# Shaping a minibinder against ribosome-binding factor A

The target is ribosome-binding factor A from *Sulfurimonas* sp., a member of a bacterial protein family that helps the small ribosomal subunit mature. Its site combines a helix near the C-terminus, where hydrophobic side chains lie among charged ones, with a polar patch rich in acidic residues.

Target sequence: MTEAQIKLKRTESVLLELVPKALGQMNDKRLHELDILEVKCSRGKSDAKVYINPHQLKEQEKRDYLKLLRKARPIVETFCLKDQGWYRCPTFTFEFDEQLEKSKNIDDLFSKIAKRNKDEEEA

Starting binder, 94 residues: ETPRERAIRVIRRLSKEQKKQLLLLFEVVAEDPSFIPKSKGRARSLVKQFWRRQGFGKEPKASSQESLNLLGDALFEAANNKEALAAYRAAFEQ

The predicted pose of the binder on its target:
Amino acid sequence: MTEAQIKLKRTESVLLELVPKALGQMNDKRLHELDILEVKCSRGKSDAKVYINPHQLKEQEKRDYLKLLRKARPIVETFCLKDQGWYRCPTFTFEFDEQLEKSKNIDDLFSKIAKRNKDEEEA
Amino acid sequence: ETPRERAIRVIRRLSKEQKKQLLLLFEVVAEDPSFIPKSKGRARSLVKQFWRRQGFGKEPKASSQESLNLLGDALFEAANNKEALAAYRAAFEQ
């Protein structure tokens, strides 16, 4: 892994902490509920893509959240700049991770836990 | 205070039912590599999804987003480290 890749991963890790914190301090309570899954920075750190858990939201609800996030973006960017003392913050883009919503793997996991609970009750 | 110690403090504040269910999640994930979250952020999301599925929706002051993130980080650590799993198991069983 190159030095540039290491710095990029550090920035992504920092933003994974800061983005939820910034959103959680805003007045709009709906922004407090968002699960930030990953932050992927472009090479050179000009852009950062923020992936969000779709959480069974309907398409209209996703559009409404993206509208809120676009309005919140300058505030999130300013929060990150102030916290880190950076000269420049990446431009944030917010996306819902549609692959996560369709994952059978999570359903299988929760089913396995439910079965273990049932087995303990019968024992 | 280490991140593990902070997570253990959160665990100690959980109800008996919350401790029982989260321990099952930790154990099942640690037992089967196919369930191991691929990143810390995804582990945090997994804990939050599980929390909601269990109906633990009321947030006491200590179980805010920060507390759930600490539990997700603990899950991620425990899934990849048997010594960490043992430490968290001890906390869940108190």
């Amino acid at each position: 892994m190159t030095e540039a890749q290491i710095k990029l991963k550090r920035t992504e890790s920092v933003l994974l902490e800061l983005v939820p914190k910034a959103l959680g301090q805003m007045n709009d309570k709906r922004l407090h509920e968002l699960d930030i899954l990953e932050v992927k920075c472009s090479r050179g750190k000009s852009d950062a893509k923020v992936y969000i858990n779709p959480h069974q939201l309907k398409e209209q609800e996703k559009r409404d959240y993206l509208k809120l996030l676009r309005k919140a973006r300058p505030i999130v960017e300013t929060f990150c700049l102030k916290d880190q003392g950076w000269y420049r913050c990446p431009t944030f883009t917010f996306e819902f991770d549609e692959q996560l919503e369709k994952s059978k793997n999570i359903d299988d996991l929760f089913s396995k836990i439910a079965k273990r609970n049932k087995d303990e009750e019968e024992a | 205070e280490t991140p593990r110690e902070r997570a253990i403090r959160v665990i100690r504040r959980l109800s008996k039912e919350q401790k029982k269910q989260l321990l099952l999640l930790f154990e099942v994930v640690a037992e089967d590599p196919s369930f191991i979250p691929k990143s810390k952020g995804r582990a945090r999301s997994l804990v939050k999804q599980f929390w909601r599925r269990q109906g633990f929706g009321k947030e006491p002051k200590a179980s805010s987003q920060e507390s759930l993130n600490l539990l997700g980080d603990a899950l991620f650590e425990a899934a990849n480290n048997k010594e960490a799993l043992a430490a968290y198991r001890a906390a869940f069983e108190q």

All structures and binding outcomes here are computed predictions, and none comes from an experiment.

In the starting model, binder helix 2, the following loop and helix 3 gather around target L109, F110 and I113. Helix 3 also reaches the acidic target residues E17, D35, E38 and D97. Each mutant is made from, and compared with, the best design so far, called the parent.

## Helices 2 and 3 and their connecting loop

The first change, L24F, enlarges a helix 2 leucine that rests against target I113 and R116. Should it be made, recognition of the target is predicted to continue essentially unaltered, so the parent stays. The ring additionally reaches target N117 and E120, and binder E27 gains a salt bridge to target R116. Wider contact with these polar neighbours apparently adds little.

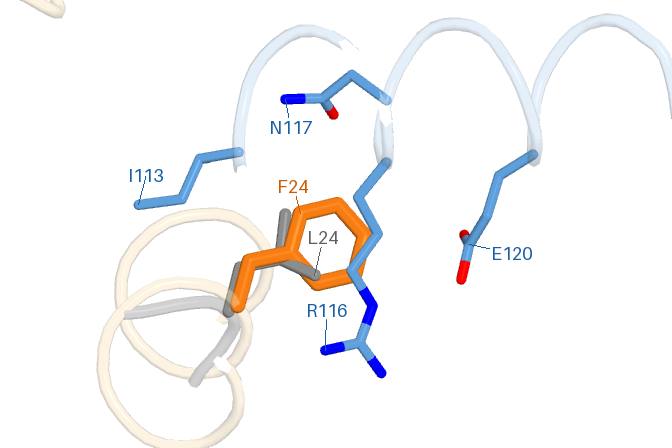
L24F beside target I113, R116, N117 and E120, with the old side chain gray, the new one orange and target residues blue. These views use one predicted model apiece and draw its polar contacts as dashes; a bond that most other predictions lack is treated as absent in the text.

S34W replaces a loop serine with a backbone hydrogen bond to target N105, while R44V replaces a helix 3 arginine paired with target E17. With both present, the binder's predicted hold loosens drastically, and the pair is dropped. The mutant cannot be placed reliably on the target. Added bulk, the missing charge or both could be responsible.

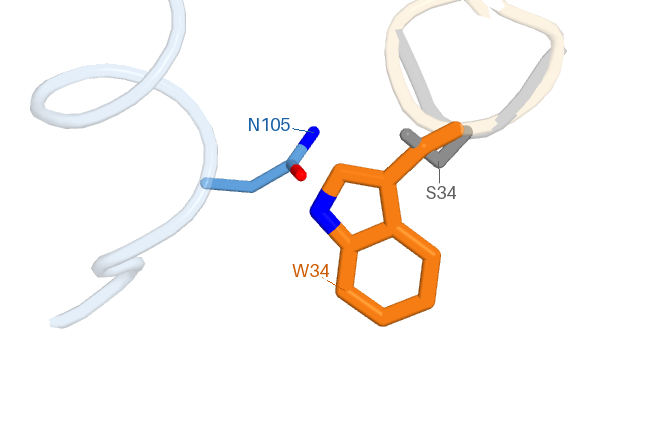
S34W near target N105, with the mutant laid onto the parent's pose.

S45R and F50R both alter helix 3, where the serine hydrogen-bonds to target N53 and the phenylalanine lies against target F110 and I113. This mutant is expected to bind far less avidly than the parent and is set aside. No dependable binding arrangement emerges. Arginine might crowd the serine's niche or put charge against a hydrophobic surface, but the two effects cannot be separated.

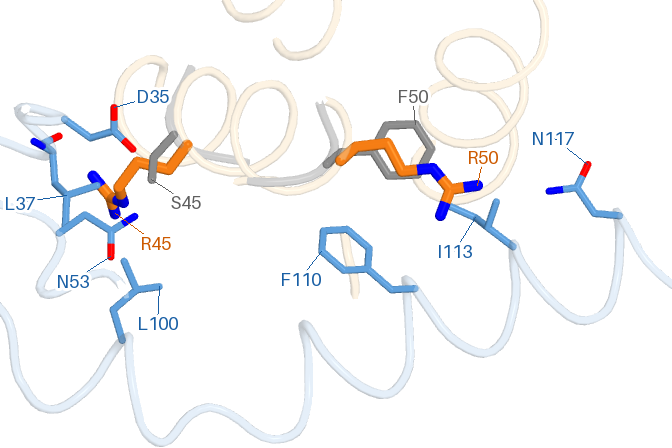
S45R and F50R laid onto the parent's pose, among target residues including D35, N53, F110 and I113.

E31D shortens a helix 2 glutamate that forms a salt bridge with target R116, and A74S alters a helix 4 position without steady target contact. In the prediction, this mutant looks like neither a better nor a worse binder, and the parent stands. The aspartate only grazes target R116, suggesting that this bridge contributes little.

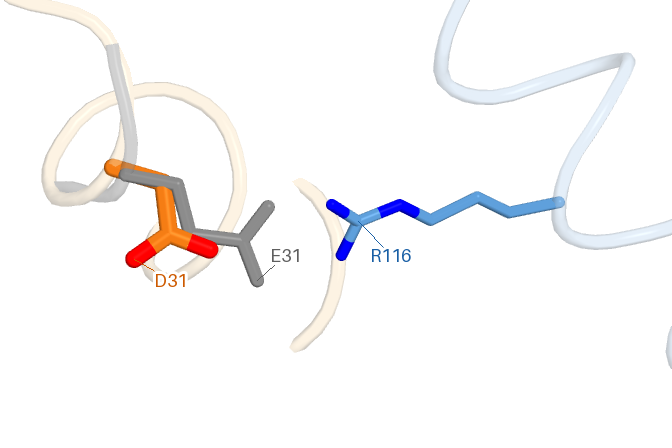
E31D beside target R116.

F50L puts a smaller hydrophobic residue where the helix 3 ring meets target F110 and I113. Should it be made, predicted recognition improves, and this mutant becomes the parent. Leucine keeps only the contact with target F110. Binder V28 also loses target I113, and binder L46 loses target F110. Leucine may fit more comfortably, but the contacts do not explain the gain.

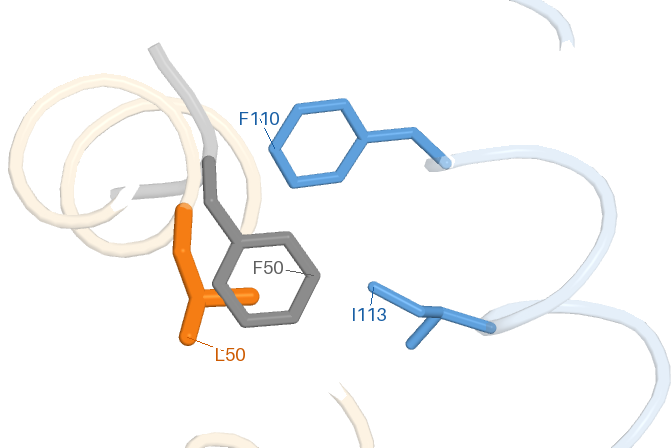
F50L with target F110 and I113.

## Around the target's C-terminal helix

F35W enlarges a loop ring lying against target N105, D108, L109 and K112. It comes with R53L, at a helix 3 arginine that in this parent pairs with target D107 and touches target F110. Provided both are present, the modelled hold stays about the same, and neither is kept.

Tryptophan retains the ring's contacts and hydrogen-bonds to the backbone of target N105, while leucine keeps only target F110. Elsewhere, binder K20 gains bonds to target N117 and E121, but binder D32 loses its salt bridge to target K112 and binder R52 its hydrogen bond to target H55. Gains and losses may cancel.

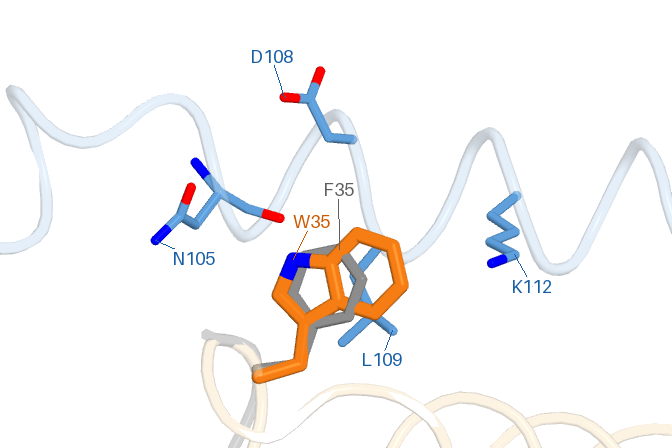
F35W with target N105, D108, L109 and K112.

F35K exchanges the same ring, with the same neighbours, for a flexible, positive side chain. The mutant is expected to bind about as avidly as the parent, which is retained. Lysine still lies along target N105, D108 and L109, although its charge approaches target K112. Among other shifts, binder V28 and V29 lose target L109, while binder E27 pairs with target R116. The long hydrocarbon stem of lysine may substitute for much of the ring.

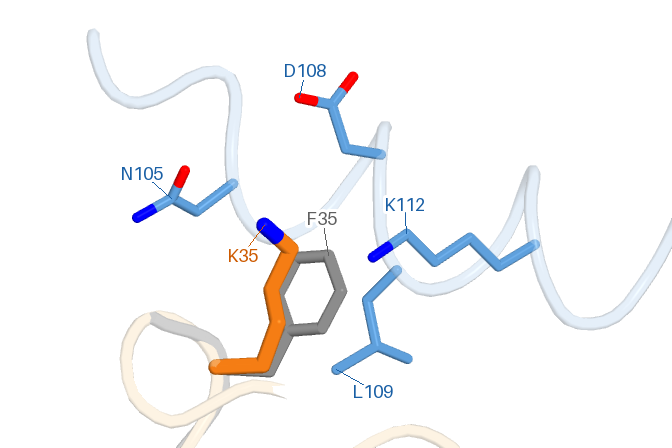
F35K with target N105, D108, L109 and K112.

Q21E adds negative charge to a helix 2 position that hydrogen-bonds to target N117. The mutant looks no better or worse as a predicted binder, and glutamine stays. The hydrogen bond survives, probably because glutamate has similar reach and can also accept one.

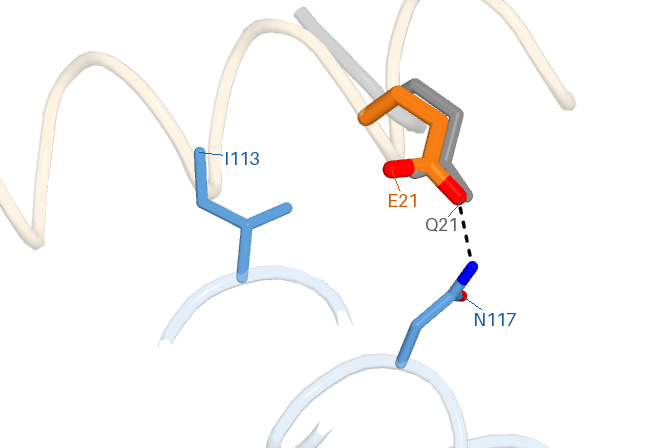
Q21E with target I113 and N117.

V28R replaces a helix 2 valine nestled among target L109, K112 and R116. Should this change be made, recognition is predicted to deteriorate, so valine remains. Arginine still touches target L109 but sits near the like charge of target R116, and binder D32 loses its bridge to target K112. Repulsion from this positive stretch is a likely cause.

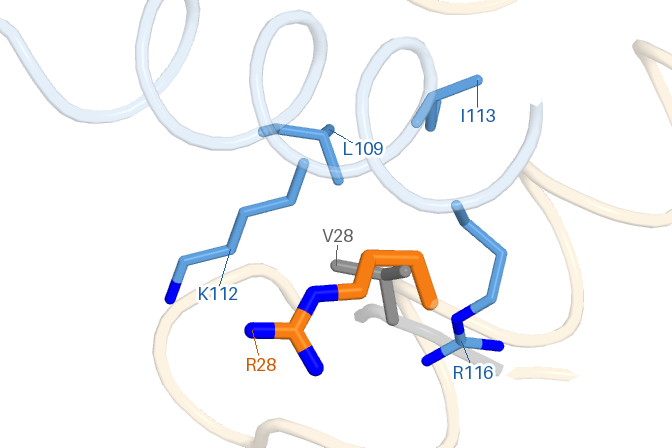
V28R among target L109, K112, I113 and R116.

V29M lengthens the neighbouring valine, which touches target L109. With methionine present, the computed hold is much the same, and the parent is kept. The new side chain only brushes target L109, so close contact from this position seems dispensable.

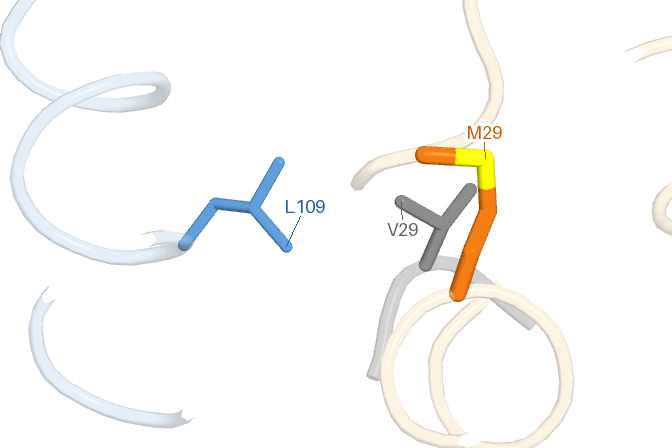
V29M beside target L109.

## The target's strand and the flanks of its helix

S39T adds a methyl group to a loop serine that hydrogen-bonds to the backbone of target L37, in a strand. This mutant is predicted to bind more avidly than the parent and takes its place. Threonine preserves the bond and also rests against target E38. Farther away, binder K20 and L24 gain contact with target N117, and binder V28 regains target I113. The methyl group probably adds packing while the hydroxyl continues its work.

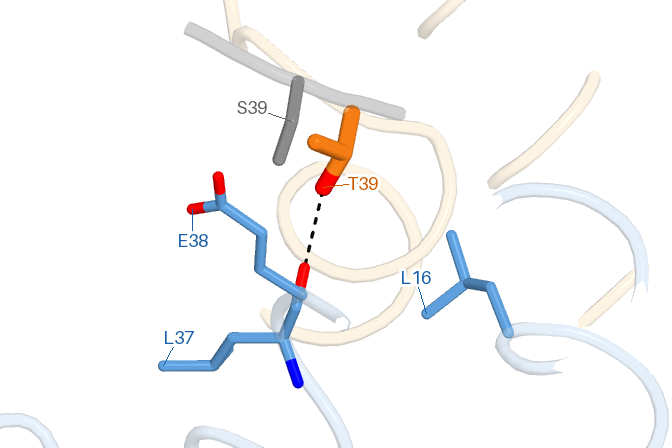
S39T with target L16, L37 and E38.

K20Y and E27L remove two charges from helix 2. The lysine hydrogen-bonds to target N117 and pairs with target E121, while the glutamate pairs with target R116 but lies near the like charge of target E120. The mutant looks like a far worse binder in the prediction and is discarded. Its position on the target is too uncertain to read contacts from. Lost charge pairing is a plausible cause, though neither change can be blamed individually.

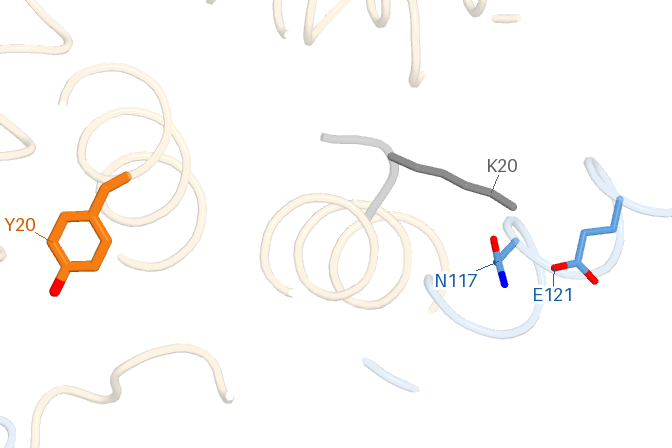
K20Y near target N117 and E121, with the mutant laid onto the parent's pose.

R53W places a large ring where the helix 3 arginine pairs with target D107 and leans on target F110. Should it be made, predicted recognition deteriorates, and arginine is retained. Tryptophan touches target F110, I113 and A114 but forms no salt bridge, and the helix 2 contacts that appeared with S39T vanish. Its bulk may disturb how the target helix sits against the binder.

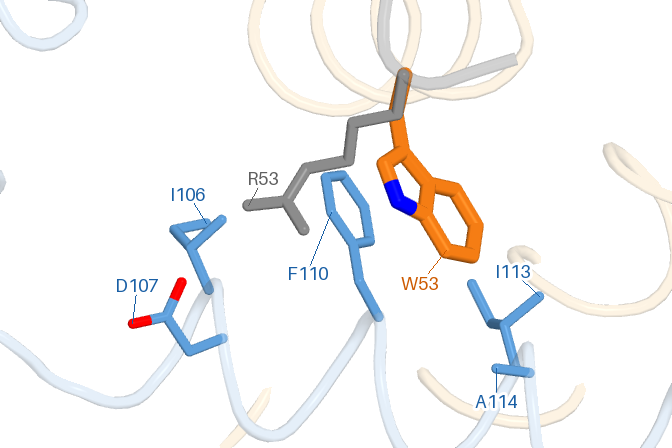
R53W with target I106, D107, F110, I113 and A114.

F35L trims the loop residue that spans target N105, D108, L109 and K112. Provided leucine is present, the hold is expected to loosen, so phenylalanine stays. Leucine reaches only target N105 and L109, and the same helix 2 contacts disappear. Tryptophan and lysine both reached target D108 in an earlier parent, so reach may matter more here than hydrophobicity.

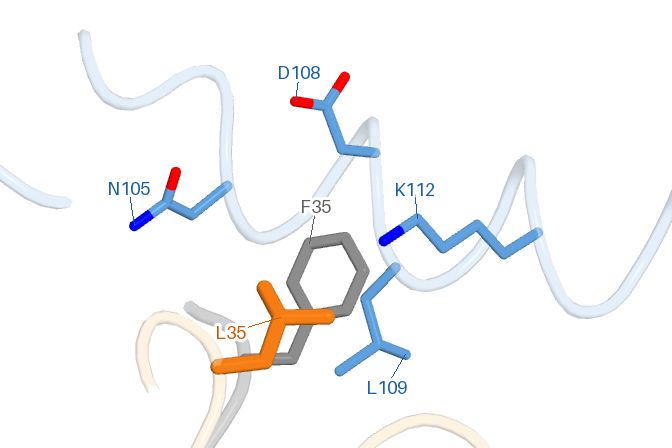
F35L with target N105, D108, L109 and K112.

R53M substitutes a flexible, neutral chain for the arginine that meets target D107 and F110. The mutant should bind about as avidly as the parent, by prediction, and is not adopted. Methionine keeps target F110, which binder L46 now touches too, while binder K20 trades target N117 for E120. As with R53L, the salt bridge seems expendable when the replacement covers target F110 without great bulk.

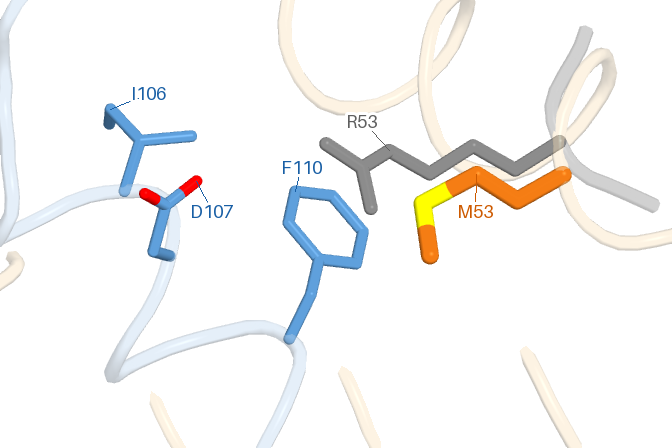
R53M with target I106, D107 and F110.

## Polar contacts of helix 3 and the loop

R44I replaces the helix 3 arginine paired with target E17. The modelled mutant looks like a worse binder than the parent and is dropped. Isoleucine makes no lasting target contact, which suggests that this salt bridge matters. Its loss may also have contributed to the result for S34W with R44V.

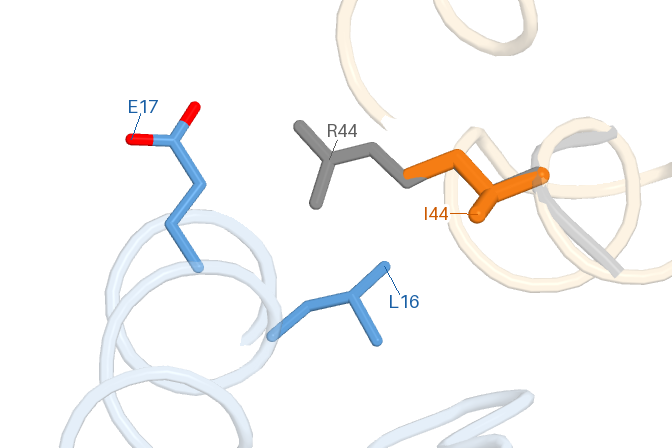
R44I near target L16 and E17.

S34A removes the hydroxyl from the loop serine with a backbone hydrogen bond to target N105, and N69R adds charge at a helix 4 position without steady target contact. Should both be made, recognition is predicted to improve, and the pair is carried forward. Alanine keeps the backbone bond, and the arginine finds no lasting partner on the target. The contacts neither explain the gain nor show which change produces it.

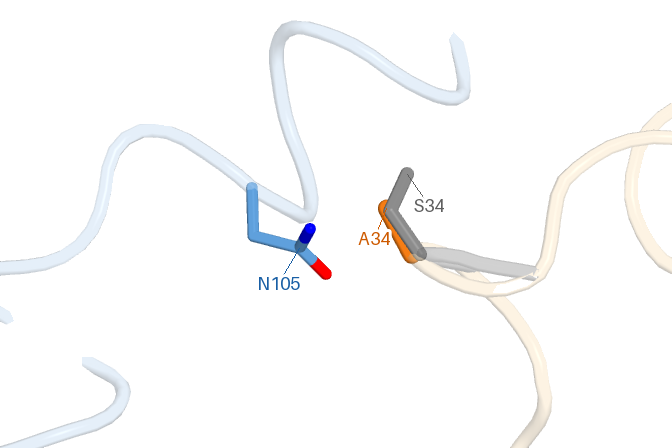
S34A beside target N105.

S45Q lengthens a helix 3 serine that sits against target D35 and hydrogen-bonds to both it and target N53. With glutamine present, the predicted hold loosens greatly, and serine stays. Glutamine loses both bonds and lies against target L37 instead. Binder R42 also loses its backbone-to-backbone bond with target L37, and binder R52 its hydrogen bond to target H55. A longer side chain probably cannot fit this polar network, which is also consistent with the mutant containing S45R.

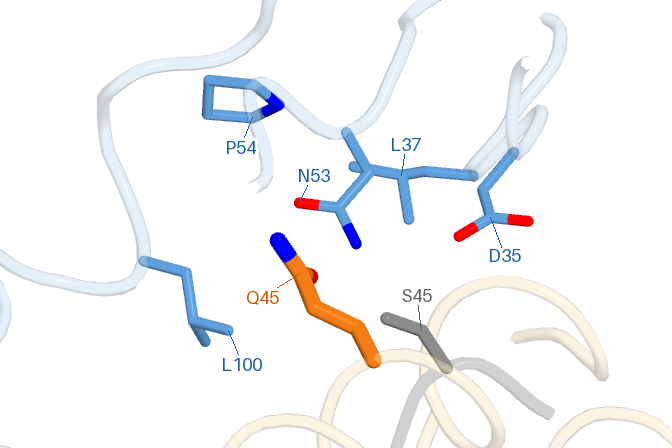
S45Q among target D35, L37, N53, P54 and L100.

## The whole interface

The best design carries S34A, S39T, F50L and N69R, and is predicted to be a far better binder than the starting design.

Final sequence: ETPRERAIRVIRRLSKEQKKQLLLLFEVVAEDPAFIPKTKGRARSLVKQLWRRQGFGKEPKASSQESLRLLGDALFEAANNKEALAAYRAAFEQ

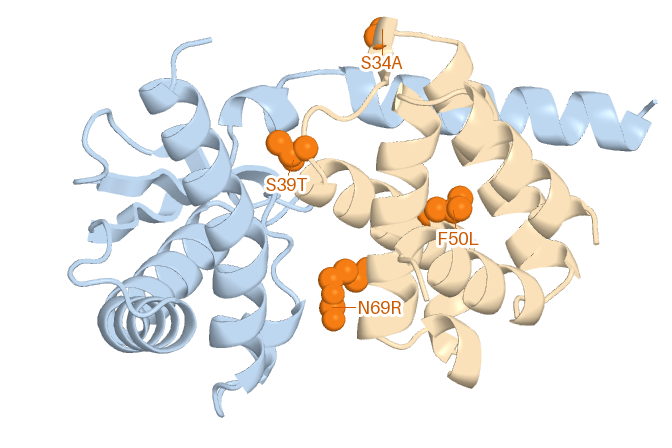
The final complex, with the target pale blue, the binder pale orange and side chains that differ from the start as orange spheres.

Against the target's C-terminal helix, the predictions favor hydrophobic side chains of moderate size. Binder L24, L25, V28, L46 and L50 together cover target L109, F110 and I113, with leucine preferred to phenylalanine at position 50. Binder position 35 appears to need more reach than leucine offers, and position 53 accepts arginine or methionine. Tryptophan at 53 and arginine at 28 are best avoided, as is replacing binder K20 and E27 together with tyrosine and leucine.

At the polar patch, the predictions favor threonine at binder position 39 against the target strand, arginine at 44 opposite target E17, and a small hydrogen-bonding serine at 45 beside target D35 and N53. Binder R42, K48 and R52 supply further salt bridges, though none is tested by a change. Alanine at 34 and arginine at 69 are supported only as a pair. The main things to avoid on this side are losing the positive charge at 44 and putting a long side chain at 45.